The target is a pyridoxamine 5'-phosphate oxidase N-terminal domain-containing protein from a Patescibacteria bacterium.

Target sequence: MNLSKQQQDTILRASSKALATYSDIHGLNVVPVSTINMVNHHVVLCNYFMNKTHENIVHDHHVALACWSDGCGIQMKGTAQYHESGDLFEHMREGVARIHPERTLRGIIVITVDHIFDISLPNGV

Starting nanobody, numbered sequentially along the chain: QVQLVESGGGVVQTGDSLMLSCTVSGHASYVQSVGWFRQTPRKQREFVAAINLTIDRIIYGNSVKGRFTVSRDNAKNMVYLRMNSLKPEDTAVYFCAVVLLFLRITPNEEHYLYWGQGTQVTVSS

In silico complex, binder last:
């Protein structure tokens, strides 16, 4: 789906991000996410240290991603593809080498977003 | 890969204005930020300004703040540097450069993966 500029801004500026995955092998798994990008309305995450999350995605592509800061937040649900090669992966690897030279990019997670929910705190005051 | 072409350089007088353009092509959807840098023969490369293309956040170098502005045209994949109140010390080769695939707006030239060939700006007394 196409994300609005405001939705993209919330995702990209969020200080906190968490990815939820599931499979019959590992069950539910939730991990923090540090690197997030947008490419053609797809959310792109870096796998530096993930194991169960990677395995869950290979078995079951359904994911949820929450992004939030300072009482503002967004939840996304969709399907993920995992890549260890290809043009996008190679460009991400080059970027990681420049910005996080201490990390190795093991793969990337490309999320097609199907549903978006506003999870911001209510402004009742 | 990503290709960058600067244009709009030339010879102007002290106090004049000039607008530089940066056209981004080849995987433009991977570009997160565009930065402007300048180089004189006797000095290290200096950060001028940068814009994050997703959220329109802009930062300026201290020597140009208040005189230079950055803008963009999303439809044309172009970023502009408007330079007002030009001084002889603004004489330099101006480069545009890009950060791919990371939500960083940064003055650190080491984070910029692809660079244009530069355009000369000469400000006469």
């Amino acid at each position: 789906m196409n994300l609005s500029k405001q939705q993209q801004d919330t995702i990209l500026r969020a200080s906190s991000k968490a990815l939820a995955t599931y499979s019959d092998i590992h069950g539910l798994n939730v991990v923090p996410v540090s690197t997030i990008n947008m490419v053609n309305h797809h959310v792109v995450l870096c796998n530096y240290f993930m194991n169960k999350t990677h395995e869950n995605i290979v078995h079951d592509h359904h994911v949820a991603l929450a992004c939030w800061s300072d009482g503002c937040g967004i939840q996304m649900k969709g399907t993920a593809q995992y890549h260890e090669s290809g043009d996008l992966f190679e460009h991400m690897r080059e970027g990681v080498a420049r910005i996080h030279p201490e990390r190795t990019l093991r793969g990337i997670i490309v999320i097609t977003v199907d549903h978006i929910f506003d999870i911001s705190l209510p402004n009742g005051v | 890969q990503v290709q960058l072409v600067e244009s709009g350089g030339g010879v102007v007088q002290t106090g004049d204005s000039l607008m530089l353009s940066c056209t981004v092509s080849g995987h433009a959807s991977y570009v997160q930020s565009v930065g402007w840098f300048r180089q004189t023969p006797r000095k290290q490369r200096e950060f001028v300004a940068a814009i994050n293309l997703t959220i329109d956040r802009i930062i300026y170098g201290n020597s140009v703040k208040g005189r230079f502005t950055v803008s963009r045209d999303n439809a044309k994949n172009m970023v502009y540097l408007r330079m007002n109140s030009l001084k002889p010390e603004d004489t330099a080769v101006y480069f545009c450069a890009v950060v791919l695939l990371f939500l960083r707006i940064t003055p650190n030239e080491e984070h910029y993966l692809y660079w244009g060939q530069g355009t000369q700006v000469t400000v006469s007394s």

All structures and binding effects here are computed estimates that still await experimental confirmation.

## Mutant 1: positions 30 and 113

The binder receives arginine in place of both Tyr30 (CDR1) and Leu113 (CDR3). Tyr30 lies against the target's Val39, Leu88 and His91 and hydrogen-bonds to Asp87, while Leu113 rests on the target's Glu94 and Arg98. As long as both substitutions are included, the binder is predicted to underperform the incumbent, the best design so far. No reliable pose emerges. Putting charge on a largely nonpolar patch, or beside the target's Arg98, could each be responsible.

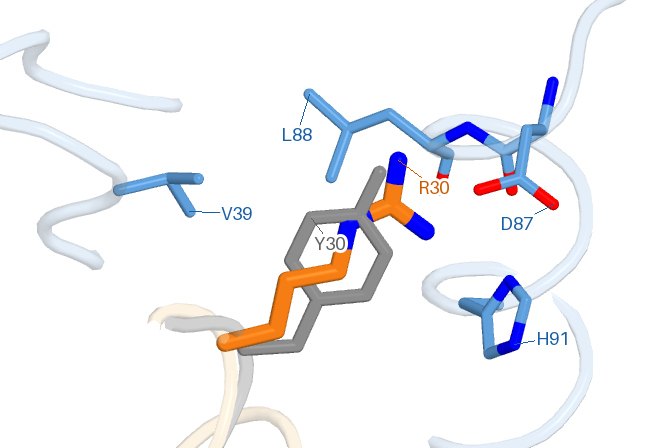
Arginine in place of Tyr30, laid onto the earlier pose, with the old side chain gray, the new one orange and the target's Val39, Asp87, Leu88 and His91 blue. Only one of the repeated predictions is pictured each time, with dashes for its possible hydrogen bonds; the discussion ignores those that don't recur across predictions.

## Mutant 2: positions 112 and 113

In CDR3, phenylalanine goes in place of Tyr112, which grazes the target's Arg98, and threonine in place of Leu113, which contacts Glu94 and Arg98. The predicted effect on binding is favorable, and this mutant becomes the incumbent. Phe112 remains marginal, Thr113 leans on Arg98, and the binder's Phe102 gains contact with the target's Met92. A shorter residue at 113 may let the loop settle against the helix, though neither substitution can be credited alone.

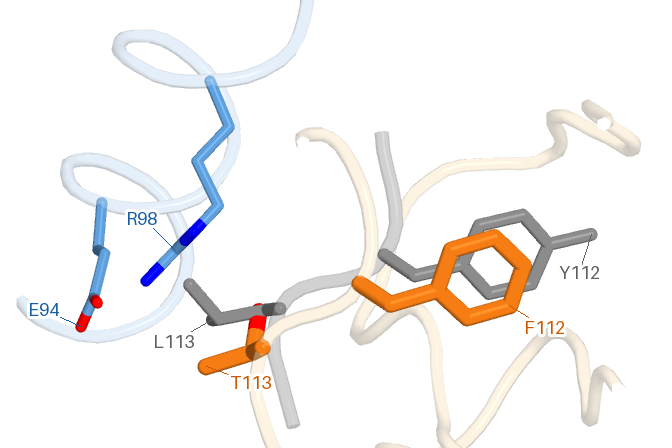
Phenylalanine in place of Tyr112 and threonine in place of Leu113, with the target's Glu94 and Arg98.

## Mutant 3: position 110

Glutamine stands in place of Glu110, a CDR3 residue that only brushes the target's Arg98. The model returns essentially unaltered binding, so the incumbent stays. Gln110 hydrogen-bonds to Arg98 through its own backbone, which suggests that the side-chain charge matters little.

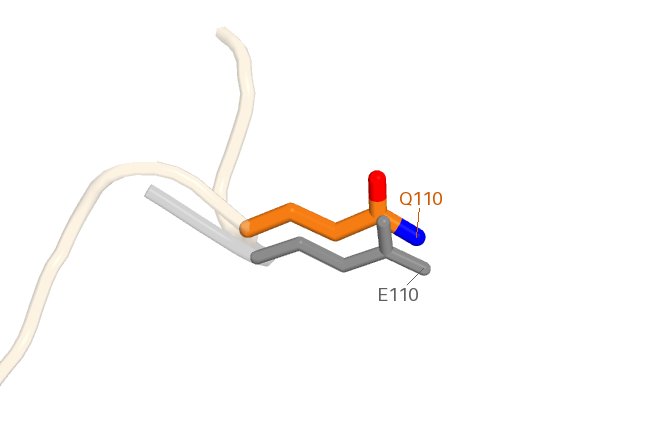
Glutamine in place of Glu110, with no target residue near enough to draw.

## Mutant 4: positions 30 and 111

This mutant has leucine in place of Tyr30, the ring against the target's Val39, Asp87, Leu88 and His91, and aspartate in place of CDR3's His111, which rests on the target's Ile99. The pair is worth noting because it severely impairs predicted binding, and it is dropped. The model cannot place the binder with confidence. Leucine lacks tyrosine's hydroxyl and broad face, and aspartate is a poor partner for isoleucine, so either could be at fault.

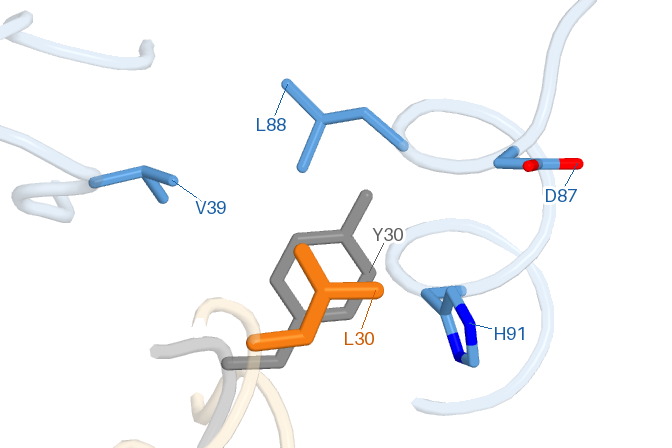
Leucine in place of Tyr30, with the target's Val39, Asp87, Leu88 and His91.

## Mutant 5: position 29

CDR1 takes aspartate in place of Ser29, which has only glancing contact with the target's Val39 and Asn40. With this modification, predicted affinity holds about steady, and the incumbent is kept. Asp29 touches and hydrogen-bonds to Asn40, but a bond to this loop at the rim probably gains little over bonds to water.

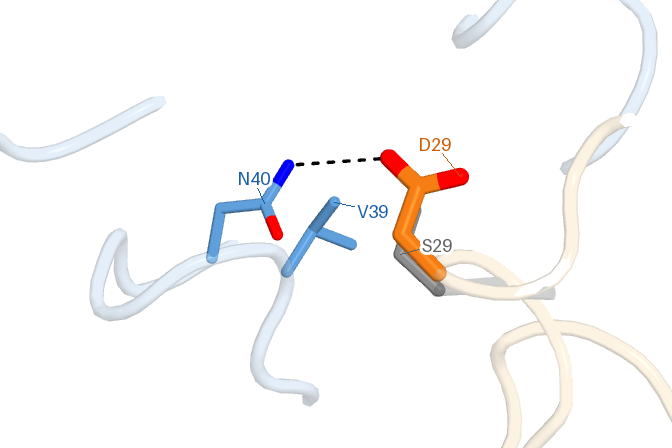
Aspartate in place of Ser29, with the target's Val39 and Asn40.

## Mutant 6: position 100

Glutamate goes in place of Leu100, a CDR3 residue that scarcely reaches the target's His91. As long as it is included, the binder is expected to fall far behind the incumbent. There is no dependable pose, and so faint an original contact does not explain the loss. Leucine may support the loop's shape, or a carboxylate may sit badly near the target's Glu94.

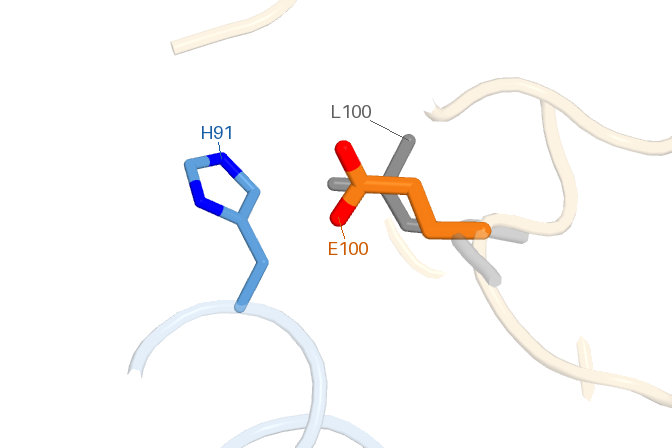
Glutamate in place of Leu100, with the target's His91.

## Mutant 7: positions 112 and 114

CDR3 receives alanine in place of Phe112 and leucine in place of Tyr114, rings that just skim the target's Arg98 and His91, respectively. The computed effect is strongly unfavorable, and both rings stay. No trustworthy pose results. Since their target contacts are so light, one or both rings may serve mainly to brace CDR3.

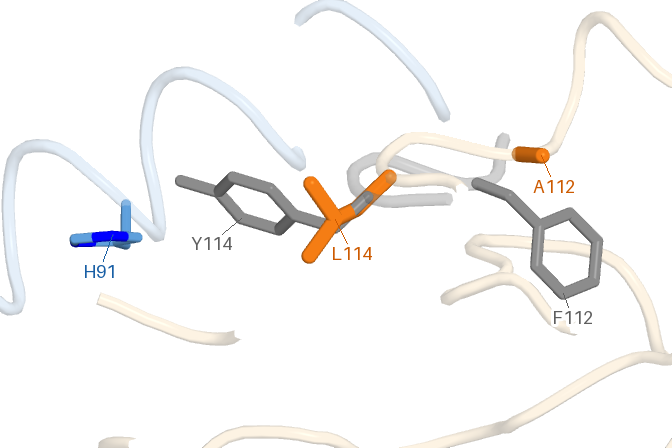
Alanine in place of Phe112 and leucine in place of Tyr114, laid onto the earlier pose, with the target's His91.

## Mutant 8: position 56

Serine stands in place of Asp56, the CDR2 residue that forms a salt bridge with the target's Lys5. Modelled binding comes out about the same, leaving the incumbent unchanged. Ser56 hydrogen-bonds to Lys5, so a short polar partner seems sufficient for this lysine.

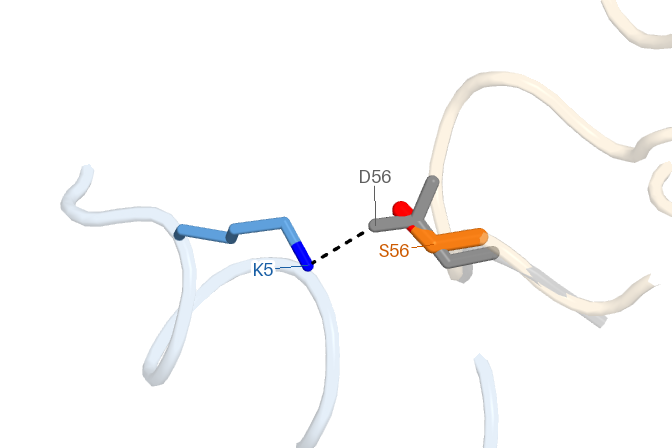
Serine in place of Asp56, with the target's Lys5.

## Mutant 9: position 111

The substitution is tyrosine in place of His111, which lies against the target's Ile99. It is worth noting because it greatly improves predicted binding, and this mutant becomes the incumbent.

Tyr111 still rests on Ile99, but the pose shifts. The binder's His27 now meets the target's Asp87, and its Thr54 meets Met38. The binder's Tyr30 trades its hydrogen bond to Asp87 for a backbone bond to His91, while its Leu101 loses contact with the target's Leu88 and a backbone bond to Asn37. The larger, less polar ring probably covers Ile99 better, although the gain may owe as much to the rearrangement.

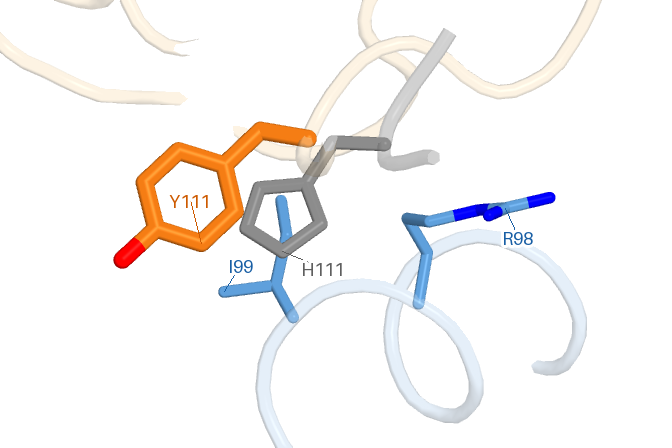
Tyrosine in place of His111, with the target's Arg98 and Ile99.

## Mutant 10: positions 31 and 32

CDR1 takes leucine in place of Val31, which grazes the target's His91, and methionine in place of Gln32, which lies on the target's Asn37 and hydrogen-bonds to the Met38 backbone. With these modifications, predicted affinity falls steeply, and neither is kept. The pose is uncertain. Methionine cannot reproduce glutamine's bond to the target strand, a plausible cause, but the bulkier Leu31 may also contribute.

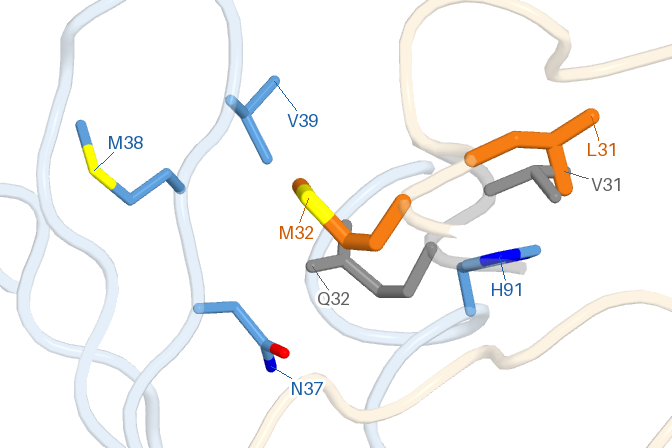
Leucine in place of Val31 and methionine in place of Gln32, with the target's Asn37, Met38, Val39 and His91.

## Mutant 11: position 113

Glutamine goes in place of Thr113, which now only brushes the target's Glu94 and Arg98. As long as it is included, the binder is predicted to trail the incumbent by a wide margin, so threonine stays.

Gln113 hydrogen-bonds to the target's Glu94 and the His91 backbone and lies against Gly95 and Arg98, while the binder's Tyr114 also engages His91. However, the binder loses Tyr30's backbone bond to His91, Thr54's contact with Met38 and Leu100's contact with Glu94. The longer side chain seems to make its own contacts at the expense of the wider fit.

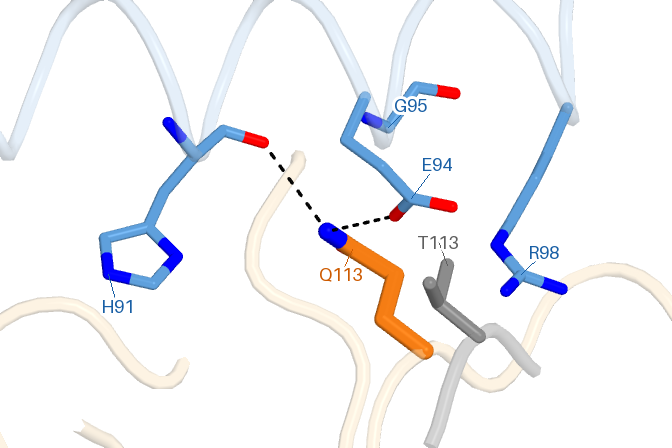
Glutamine in place of Thr113, with the target's His91, Glu94, Gly95 and Arg98.

## Mutant 12: position 103

Tryptophan stands in place of Leu103, a CDR3 residue that rests on the target's Ile99 in the current pose. The predicted effect is strongly unfavorable, and the incumbent stands. The model finds no convincing pose, perhaps because the indole is too large for the space leucine fills.

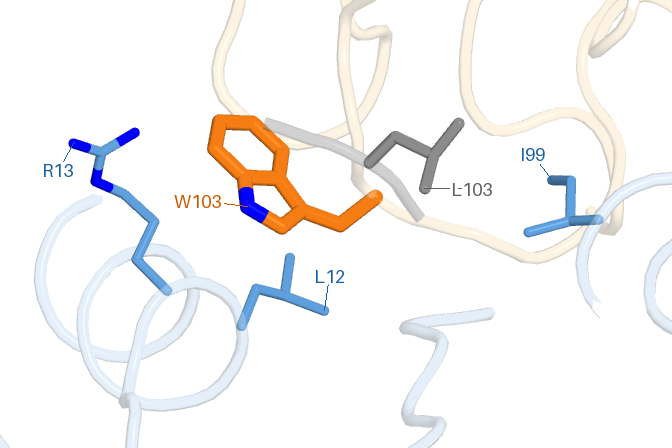
Tryptophan in place of Leu103, laid onto the earlier pose, with the target's Leu12, Arg13 and Ile99.

## Mutant 13: position 103

Next comes aspartate in place of Leu103, at the same contact with the target's Ile99. The model returns severely impaired binding, so leucine is retained. Asp103 holds no lasting target contact, and the pose shifts. The binder's Tyr30 and Leu101 recover their earlier bonds to the target's Asp87 and Asn37, but its His27 leaves Asp87 and Tyr30 loses the backbone bond to His91. Together with mutant 12, this suggests that the site needs a medium-sized hydrophobic side chain.

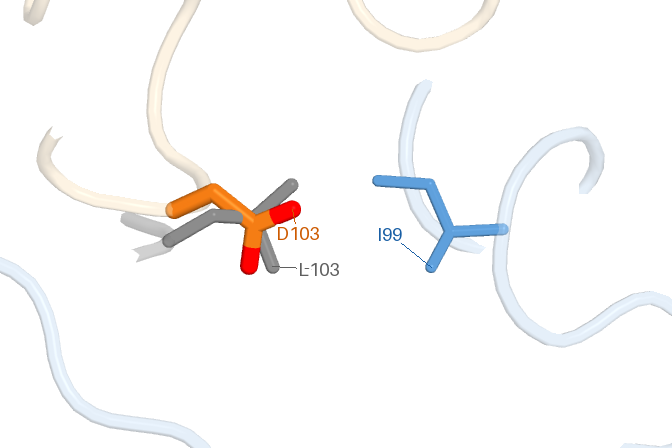
Aspartate in place of Leu103, with the target's Ile99.

## Mutant 14: positions 56 and 104

This mutant has glutamine in place of Asp56, the salt-bridge partner of the target's Lys5, and leucine in place of CDR3's Arg104, which hydrogen-bonds to the backbone of the target's Arg13 despite their like charges. The pair is worth noting because it sharply weakens predicted binding, and it is discarded.

Gln56 hardly reaches Lys5, and Leu104 makes no stable contact. The pose shifts, costing the same His27 and Tyr30 contacts as in mutant 13. Since serine is tolerated at 56, losing Arg104 is the likelier cause, though it is not tested alone.

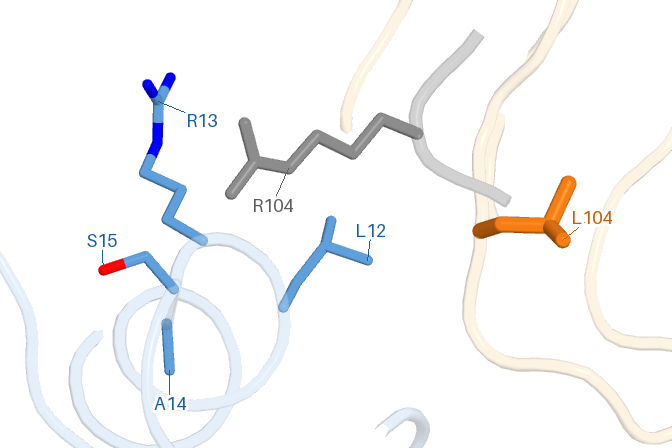
Leucine in place of Arg104, with the target's Leu12, Arg13, Ala14 and Ser15.

## Mutant 15: positions 104 and 110

CDR3 receives glutamine in place of Arg104, which bonds to the target's Arg13 backbone, and aspartate in place of Glu110, which skims the target's Arg98. So modified, the binder's predicted affinity drops steeply, and the incumbent remains. No credible pose is found. Position 110 accepts glutamine in mutant 3, so suspicion again falls on losing arginine's reach and hydrogen bonding, although Asp110 is not cleared.

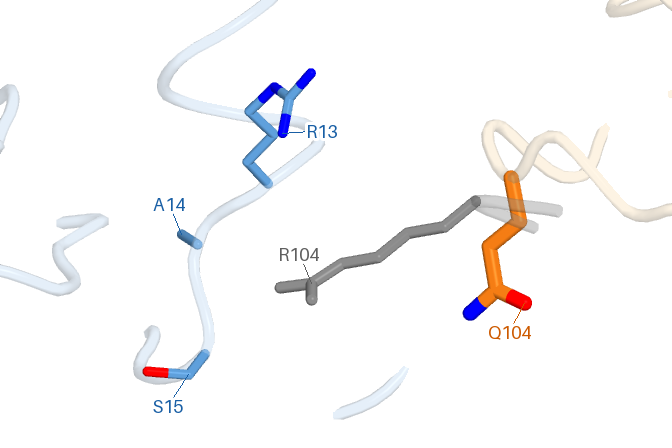
Glutamine in place of Arg104, with the target's Arg13, Ala14 and Ser15.

## Mutant 16: position 105

Aspartate goes in place of Ile105, a CDR3 residue with no persistent target contact. As long as it is included, the binder is predicted to outbind the incumbent, which this mutant replaces.

Asp105 has no lasting contact either. Elsewhere, the binder's Ile55 gains the target's Gln8, its Tyr114 gains Glu94, and its framework Arg72 no longer sits close to the like-charged Lys5. The effect appears indirect, perhaps through loop shape or overall charge.

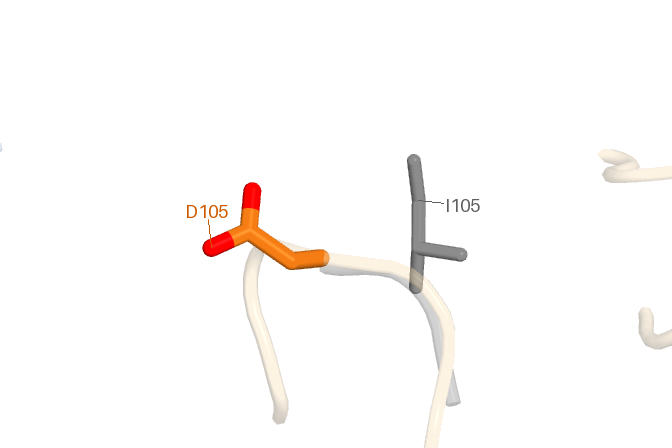
Aspartate in place of Ile105, with no target residue near enough to draw.

## Mutant 17: position 55

CDR2 takes phenylalanine in place of Ile55, which lies along the target's Gln8, Asp9 and Arg13. The computed effect is strongly unfavorable, so isoleucine stays. Phe55 keeps Asp9 and Arg13 but exchanges Gln8 for Leu12, and the binder's Arg72 is again near the target's Lys5. The ring may be too bulky to sit well on this helix.

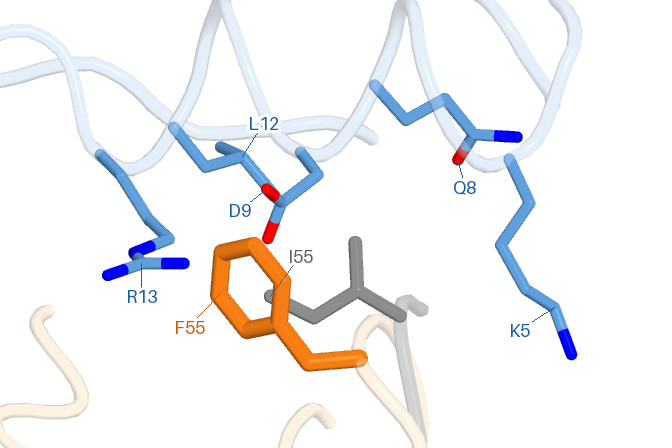
Phenylalanine in place of Ile55, with the target's Lys5, Gln8, Asp9, Leu12 and Arg13.

## What the predictions favor

The best design overall is mutant 16, which carries Asp105, Tyr111, Phe112 and Thr113. It has a confidently modelled interface and is predicted to bind far better than the starting nanobody.

Final sequence: QVQLVESGGGVVQTGDSLMLSCTVSGHASYVQSVGWFRQTPRKQREFVAAINLTIDRIIYGNSVKGRFTVSRDNAKNMVYLRMNSLKPEDTAVYFCAVVLLFLRDTPNEEYFTYWGQGTQVTVSS

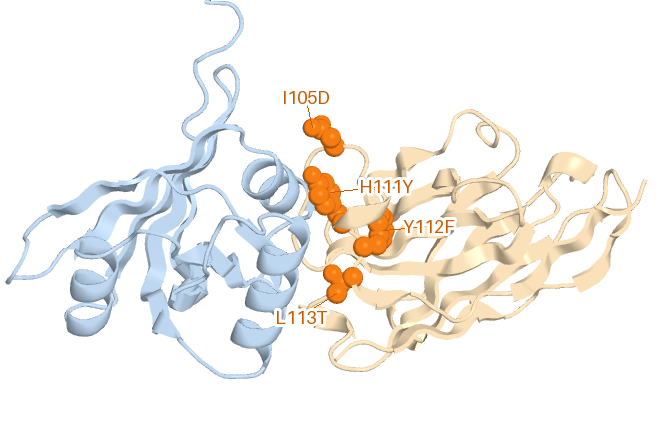
The final complex, with the target pale blue, the binder pale orange and the side chains that differ from the start as orange spheres.

The predictions favor hydrophobic CDR3 side chains along the target helix from His91 to Ile99. The binder's Leu100 lies on His91, Glu94 and Gly95, and its Leu101 covers Met92, Gly95, Val96 and Ile99. Ile99 is also met by the binder's Leu103 and Tyr111, the latter giving the largest predicted gain. Nearby, the favored designs keep a short threonine at 113 and rings at 112 and 114.

The target strand around Asn37 and Met38 takes hydrogen bonds from the binder's Gln32 and the backbone of Leu100 and Phe102. Beside it, the binder's Tyr30 covers the target's Val39, Leu88 and His91, and its His27 bonds to Asp87. On the target's N-terminal helix, the predictions favor a compact isoleucine at binder position 55, aspartate or serine at 56 facing Lys5, and probably arginine at 104 for the Arg13 backbone. The binder's Thr54 and Phe102 cover the target's Leu12. Away from direct contact, aspartate is favored over isoleucine at 105.

The predictions argue against acidic residues at binder positions 100 and 103, large rings at 55 and 103, and glutamine at 113. Replacing Tyr30, Gln32 or Arg104 looks risky, though that evidence comes only from paired substitutions. Extra hydrogen bonds at the rim, as at 29 and 110, bring no clear predicted gain.